Interviewer: A tryptophan in a loop marks our site on the YARHG domain-containing protein from Candidatus Accumulibacter. The target sequence is: MPRPSFFFLASSALIPCVAAPAAPPAGSFGFDWLRPSSARCSVISETALKDFRSCEYHADGTFGLRDPAFACRRNEKSEYLVYESKAACVRNLETMKANAP

The binder is a nanobody, numbered sequentially rather than by an antibody scheme, and starts as: QVQLQESGGGLVQAGGSLRLSCAASGRIDDLYLIGWFRQAPGKEREFVAAIVLVNGATKYVDSVKGRFTISRDNSKNTVYLEMNSLKPEDTAVYYCGARKFTFSIPVTDKNFYYWGQGTQVTVSS

Predicted structure:
């Protein structure tokens, strides 16, 4: 009698993918782009990093904010765009404010 | 709970301009994303442009960058699509759609919950 074969064998997932950075390093610069009236560039502390629910890296920027950034969600009403330099943070904050109502 | 009404479509010669309007009403707040999509005959609906209401941030498909501008009226829940330098390949039914903004969800027609009835744009050569 032929044996039933279940090919739940080795997954091909053992090949490592190129990993995007999981989160920005502490000492990066960011602002809360979902709260534009109070948004300002601030240094992202280690404590702040722990409060982010998730971070996603955008090498080409997002929504017309062209510098590379992490988008880090805190909750349904709060999300930070985090940049590697203060200059990039300020540049993108000013662009957002120029577009805001 | 959100109602959308498009207007401003019509027939225009190539090189011309149109401004579409999307009036939103109902339970909508500044944490909504409003987008324009279009569907040409025999094609799938494709993304055109979107705006995040709370901060005015915008996104465009590459084929319309520099020609189309999405904006909102700050005093009203109305979003505009200004279309300049129109080409025959811009001919389509244009739909506005709305959803709560969630950064991690792609901007595709499958992820929008509310839709208007559509407005026809025809660009003659």
């Amino acid at each position: 009698m032929p044996r039933p074969s279940f090919f739940f064998l080795a997954s091909s997932a053992l090949i490592p993918c190129v990993a995007a950075p999981a989160a920005p390093p502490a000492g990066s610069f960011g602002f809360d782009w979902l709260r534009p009236s109070s948004a300002r560039c601030s240094v992202i502390s280690e404590t702040a990093l722990k409060d982010f629910r998730s971070c996603e890296y955008h090498a080409d920027g997002t929504f017309g904010l062209r510098d590379p950034a992490f988008a880090c969600r805190r909750n349904e009403k709060s999300e930070y765009l985090v940049y590697e330099s203060k200059a990039a943070c300020v540049r993108n904050l000013e662009t957002m404010k120029a577009n805001a109502p | 709970q959100v109602q959308l009404q498009e207007s401003g479509g019509g027939l225009v010669q190539a090189g011309g301009s149109l401004r579409l309007s999307c009036a939103a009403s109902g339970r909508i707040d500044d944490l909504y994303l409003i987008g324009w999509f279009r569907q040409a005959p025999g094609k799938e609906r494709e993304f055109v442009a979107a705006i995040v209401l709370v901060n005015g941030a915008t996104k465009y498909v590459d084929s319309v960058k520099g020609r189309f501008t999405i904006s909102r009226d700050n005093s009203k829940n109305t979003v505009y699509l200004e279309m300049n330098s129109l080409k025959p390949e811009d001919t389509a039914v244009y739909y506005c759609g709305a959803r709560k903004f969630t950064f991690s969800i792609p901007v595709t027609d499958k992820n929008f919950y509310y839709w208007g009835q559509g407005t026809q744009v025809t660009v003659s050569s």

Designer: Every structure and binding outcome here is a computer prediction, not a measurement.

Interviewer: Would Ala57Gly, in the binder's CDR2, disrupt binding?

Designer: No, it greatly enhances predicted binding. Alanine rests against target Trp33 and Phe63, whereas glycine only grazes Phe63, so the contacts don't explain the gain. This variant becomes the parent sequence, the base for further mutations.

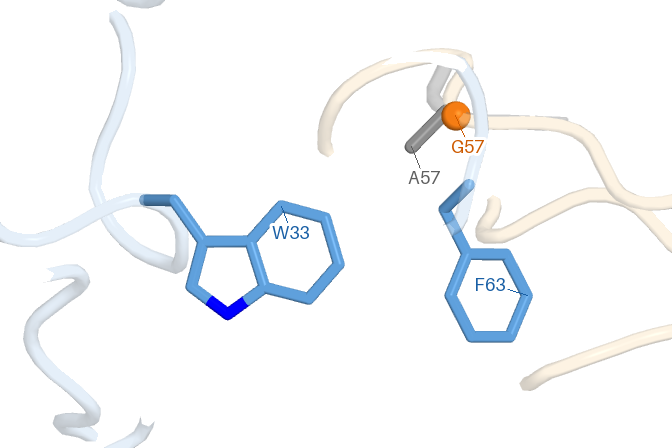
Ala57Gly beside target Trp33 and Phe63, with the old side chain gray, the new residue orange and the target blue. Each close-up shows one of several predicted models, with close polar atoms joined by dashes; some don't hold up in repeat predictions, and the text doesn't count them.

Interviewer: Is binding preserved, improved or reduced following Gly57Leu plus Phe103Met in CDR3?

Designer: Improved, in the prediction, and both carry forward. Leu57 reaches target Trp33, Leu65 and Met96, a hydrophobic patch suited to leucine. Met103 keeps target Trp33, Thr62 and Ala71, trading Phe63 and Glu79 for His58. Either mutation could be responsible.

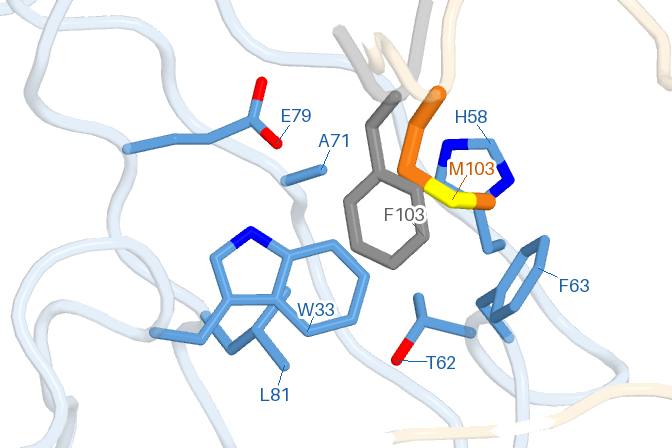
Phe103Met among target Trp33, His58, Thr62, Phe63 and Ala71.

Interviewer: Which direction does affinity move with Leu33Tyr in CDR1?

Designer: Predicted affinity moves sharply downward. Both side chains lie against target Phe63, so the contacts alone don't say why. The larger, more polar ring may fit less comfortably.

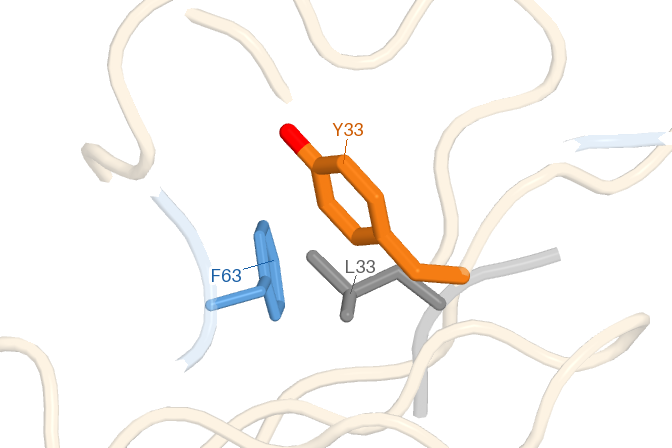
Leu33Tyr next to target Phe63.

Interviewer: True or false: a variant with Leu31Arg in CDR1 and Phe101Leu in CDR3 binds about as well as the parent sequence?

Designer: False; it is predicted to bind far worse. Arg31 loses target Leu34 and stays beside Lys77, a like charge. Binder Phe101 nestles against target Trp33, Leu34 and Phe63, while leucine merely brushes Leu34 and Glu76.

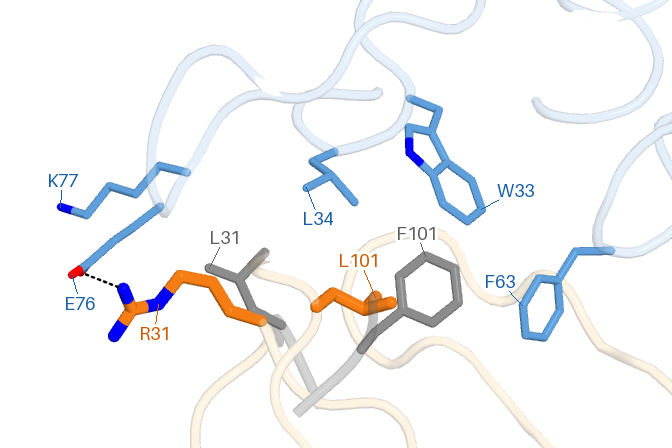
Leu31Arg and Phe101Leu with target Trp33, Leu34, Phe63 and Lys77.

Interviewer: Would you keep or drop Leu33Gln with Phe101Asn?

Designer: Drop it; modelled binding suffers. Gln33 hardly reaches target Phe63, and Asn101 retains only target Leu34. Polar amides are probably poor substitutes on this greasy surface.

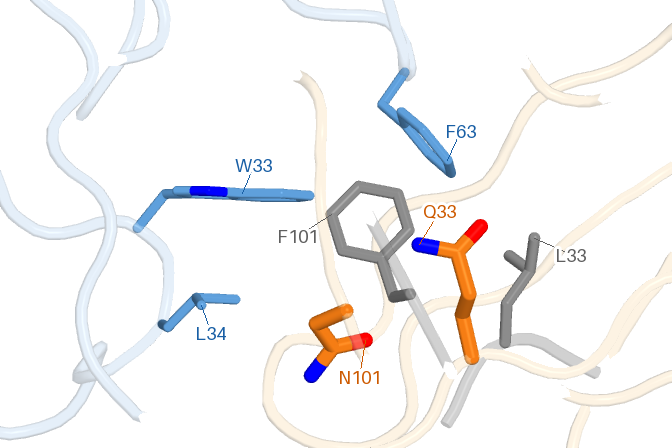
Leu33Gln and Phe101Asn near target Trp33, Leu34 and Phe63.

Interviewer: Is binding lost with Asn55His and Leu57Pro in CDR2?

Designer: Yes, predicted binding declines steeply, and the variant cannot be placed reliably. In the parent sequence, Asn55 hydrogen-bonds to the backbone of target Trp33 and touches Pro36 and Met96. Histidine might spoil that bond, or proline might distort the loop.

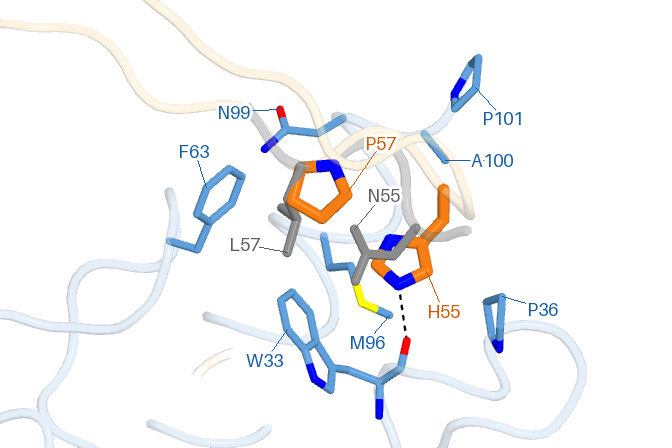
Asn55His and Leu57Pro with target Trp33, Pro36 and Met96.

Interviewer: Would Asn55Trp with Thr58Asn, also in CDR2, disrupt binding?

Designer: Yes, severely, by this prediction, and again no dependable pose emerges. Thr58 only skims target Phe63 and Gly64, so I suspect the bulky replacement for Asn55, though the pair can't be separated.

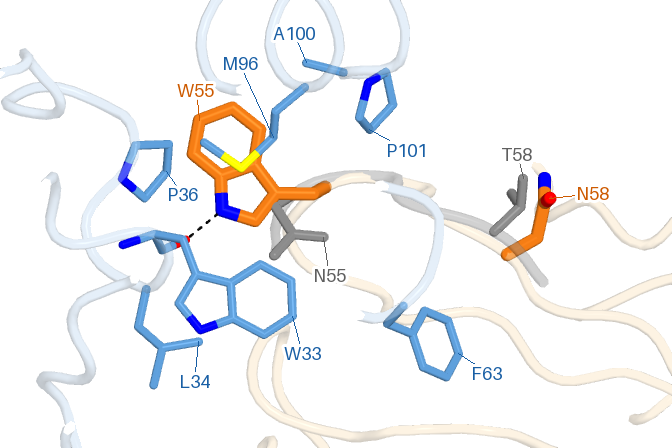
Asn55Trp and Thr58Asn with target Trp33, Pro36, Phe63 and Met96.

Interviewer: Do Phe101Arg and Val107Asn in CDR3 preserve, improve or reduce binding?

Designer: They greatly reduce computed binding. Arg101 leaves target Trp33, Leu34 and Phe63 to hydrogen-bond with the Glu76 backbone, Asn107 loses valine's contact with target Phe63, and the binder shifts. The new bond apparently cannot repay the lost hydrophobic packing.

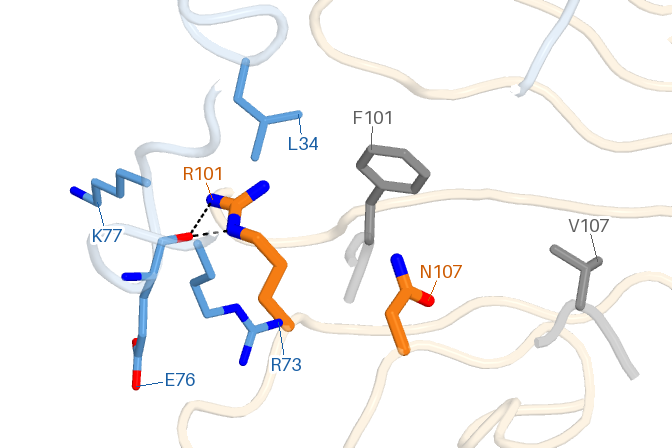
Phe101Arg and Val107Asn near target Leu34, Arg73, Glu76 and Lys77, with the old binder overlaid on the new pose.

Interviewer: Where does affinity go with Leu31Ile plus Leu53Phe in CDR2?

Designer: Downward, in the model. Leu31 sits against target Leu34 and Lys77, but isoleucine, branched nearer the backbone, only grazes Glu76 and Lys77. Phe53 gives up leucine's faint touch on target Pro101 and finds no steady partner.

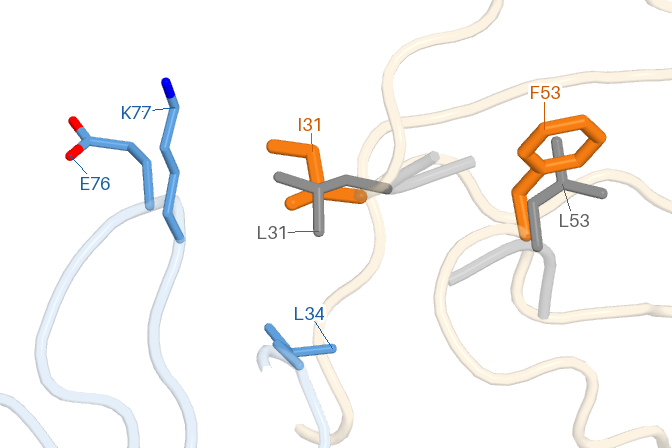
Leu31Ile and Leu53Phe with target Leu34, Glu76 and Lys77.

Interviewer: Suppose I claim that Leu33Ser with Met103Gln matches the parent sequence.

Designer: False; expected binding is much worse. Ser33 loses target Phe63, Gln103 loses target Trp33, His58, Thr62 and Ala71, and the binder settles differently. Neither polar replacement holds a contact, which suggests these spots prefer nonpolar side chains.

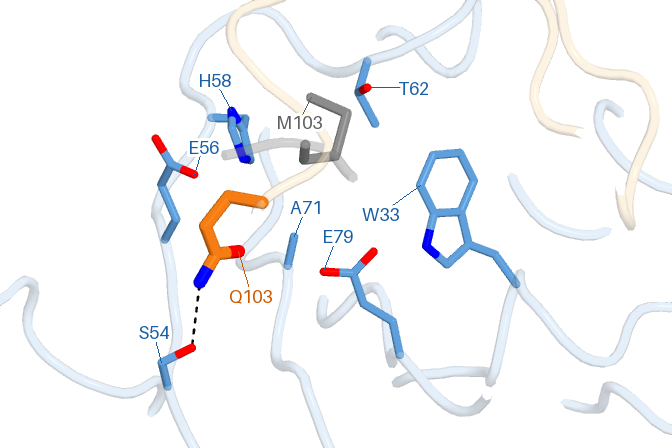
Met103Gln with target Trp33, His58, Thr62 and Ala71.

Interviewer: Keep or drop Leu31Ala with Phe101Leu?

Designer: Drop it; predicted binding weakens. The short alanine loses target Leu34 and Lys77, while Leu101 keeps target Trp33 and Leu34 but misses Phe63. Both trim hydrophobic surface, so either may contribute.

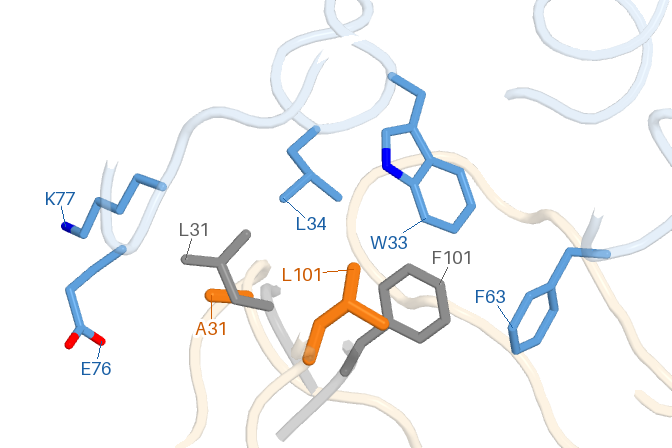
Leu31Ala and Phe101Leu near target Trp33, Leu34, Phe63 and Lys77.

Interviewer: Is binding lost with Leu53Arg and Leu57Asp?

Designer: Yes, computed binding falls a long way, with no trustworthy pose to inspect. Aspartate would bring a charge to target Trp33, Leu65 and Met96, where burial is probably costly, though Arg53 may also matter.

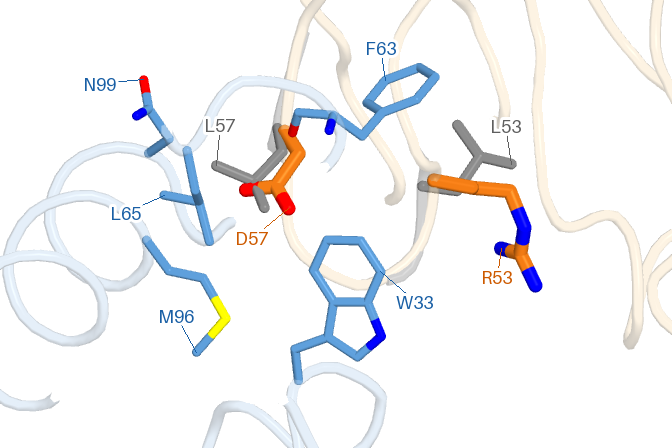
Leu53Arg and Leu57Asp laid onto the parent sequence's pose, with target Trp33, Leu65 and Met96.

Interviewer: Would Val52Ile in CDR2, together with Met103Leu, disrupt binding?

Designer: No, it enhances predicted binding, and both join the parent sequence. Ile52, a carbon larger, keeps target Phe63 and adds Trp33. Leu103 retains target Trp33, His58 and Thr62, exchanging Ala71 for Phe63. Each now spans the tryptophan and the phenylalanine, plausibly tightening the packing, although binder Thr102 loses a hydrogen bond to target Arg73.

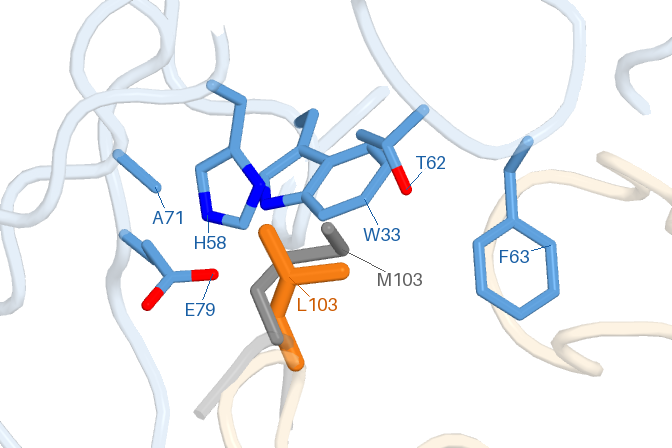
Met103Leu among target Trp33, His58, Thr62, Phe63 and Ala71.

Interviewer: Is binding preserved, improved or reduced following Asn55Leu plus Thr102Trp in CDR3?

Designer: Heavily reduced, the model predicts. Leu55 contacts target Trp33, Pro36 and Met96 but cannot make asparagine's hydrogen bond. Where threonine just brushes target Arg73, Trp102 lies against Arg73, Glu76 and Glu79 and bonds to the Glu76 backbone. Losing the Asn55 bond may outweigh those additions, though contacts elsewhere slip too.

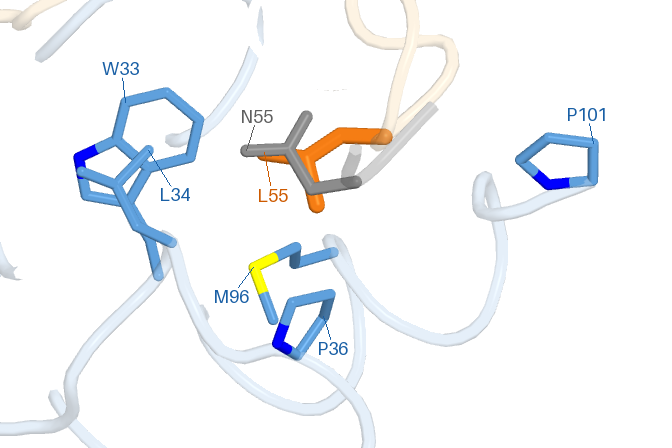
Asn55Leu beside target Trp33, Pro36 and Met96.

Interviewer: Which way does affinity move with Ile52Leu and Thr58Val?

Designer: Predicted affinity stays about level, so the parent sequence stands. Leu52 keeps target Phe63 but loses Trp33, and Val58, like threonine, makes only glancing contact. Binder Ala50, Leu57 and Val107 gain contact with target Phe63, perhaps offsetting the losses.

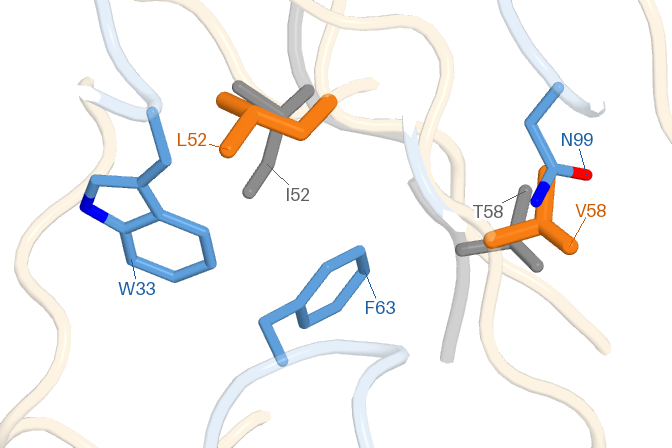
Ile52Leu and Thr58Val with target Trp33, Phe63 and Asn99.

Interviewer: True or false: Leu57Gln with Lys59Asn, in CDR2, leaves binding about equal?

Designer: False; this variant is predicted to bind worse. Gln57 still meets target Trp33, Leu65 and Met96 but loses Asn99. Asn59 keeps lysine's contact with target Phe63, which binder Leu103 loses. Glutamine's polarity may suit its patch less well.

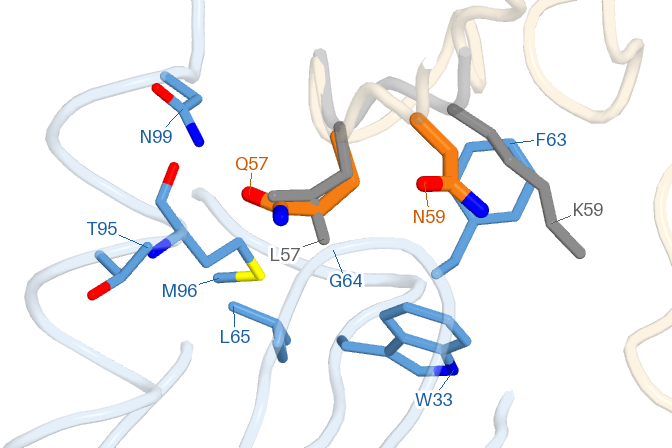
Leu57Gln and Lys59Asn with target Trp33, Phe63, Leu65, Met96 and Asn99.

Interviewer: Would you keep Leu33Trp or drop it?

Designer: Drop it; modelled binding suffers. The new tryptophan still touches target Phe63, but binder Leu103 no longer does. Together with the tyrosine result, this suggests leucine fits here better than a large ring.

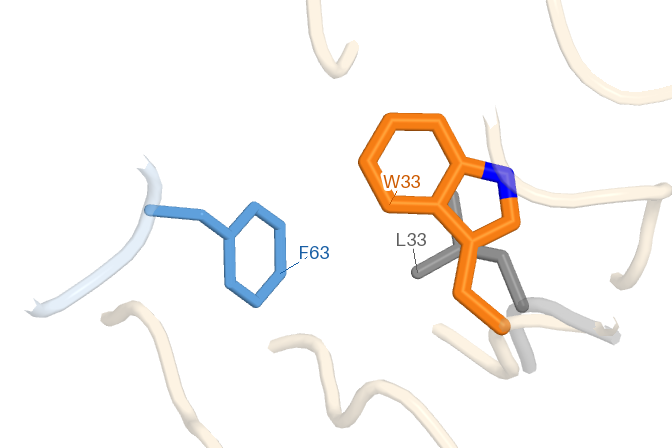
Leu33Trp next to target Phe63.

Interviewer: Is binding lost with Leu33Pro plus Ser104His in CDR3?

Designer: Yes, predicted binding declines sharply. Pro33 loses target Phe63, and binder Phe101 loses target Trp33. Serine only skims target Glu56, whereas His104 meets target Ala71 and hydrogen-bonds to Glu79, apparently without compensating.

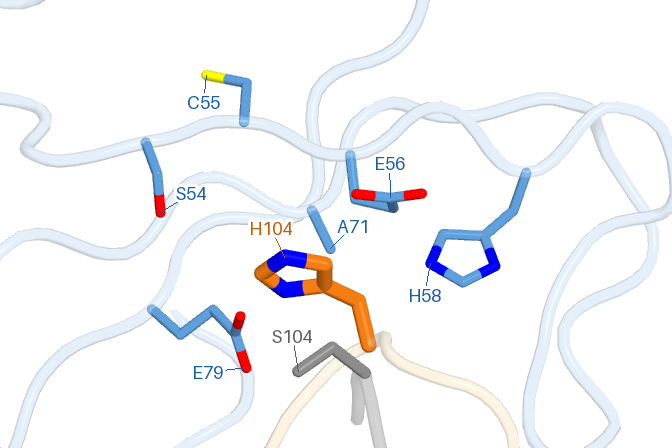
Ser104His with target Glu56, Ala71 and Glu79.

Interviewer: Which design comes out best overall?

Designer: The one carrying Val52Ile, Ala57Leu and Phe103Leu relative to the start. Its predicted binding is far better, and its interface is confidently modelled. Its sequence is: QVQLQESGGGLVQAGGSLRLSCAASGRIDDLYLIGWFRQAPGKEREFVAAIILVNGLTKYVDSVKGRFTISRDNSKNTVYLEMNSLKPEDTAVYYCGARKFTLSIPVTDKNFYYWGQGTQVTVSS

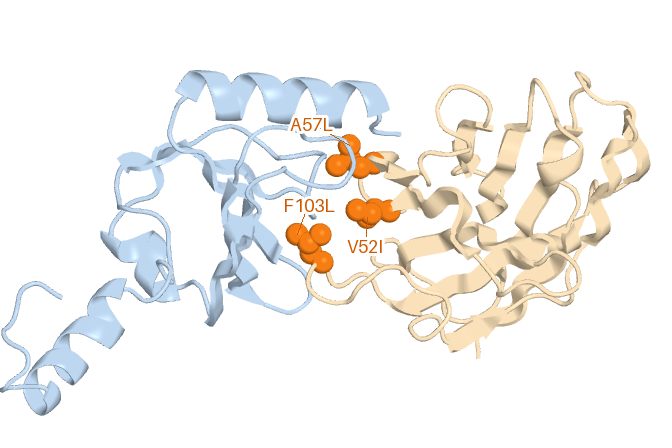
The final complex, target pale blue and binder pale orange, with side chains that differ from the start as orange spheres.

Interviewer: What does this target want from a binder?

Designer: The predictions favor hydrophobic packing around target Trp33 and Phe63. On the binder, that means leucine at 33, 57 and 103, isoleucine or perhaps leucine at 52, and phenylalanine at 101. They also favor keeping Leu31 beside target Lys77, and Asn55 for its hydrogen bond to the target backbone.

They disfavor large rings at binder position 33, polar or charged replacements at the hydrophobic positions, and proline at 33 or 57. New hydrogen bonds to target Glu76 or Glu79 don't rescue variants that surrender central contacts. Most mutations come in pairs, so the preference for leucine over tyrosine or tryptophan at 33 is the most directly supported of these.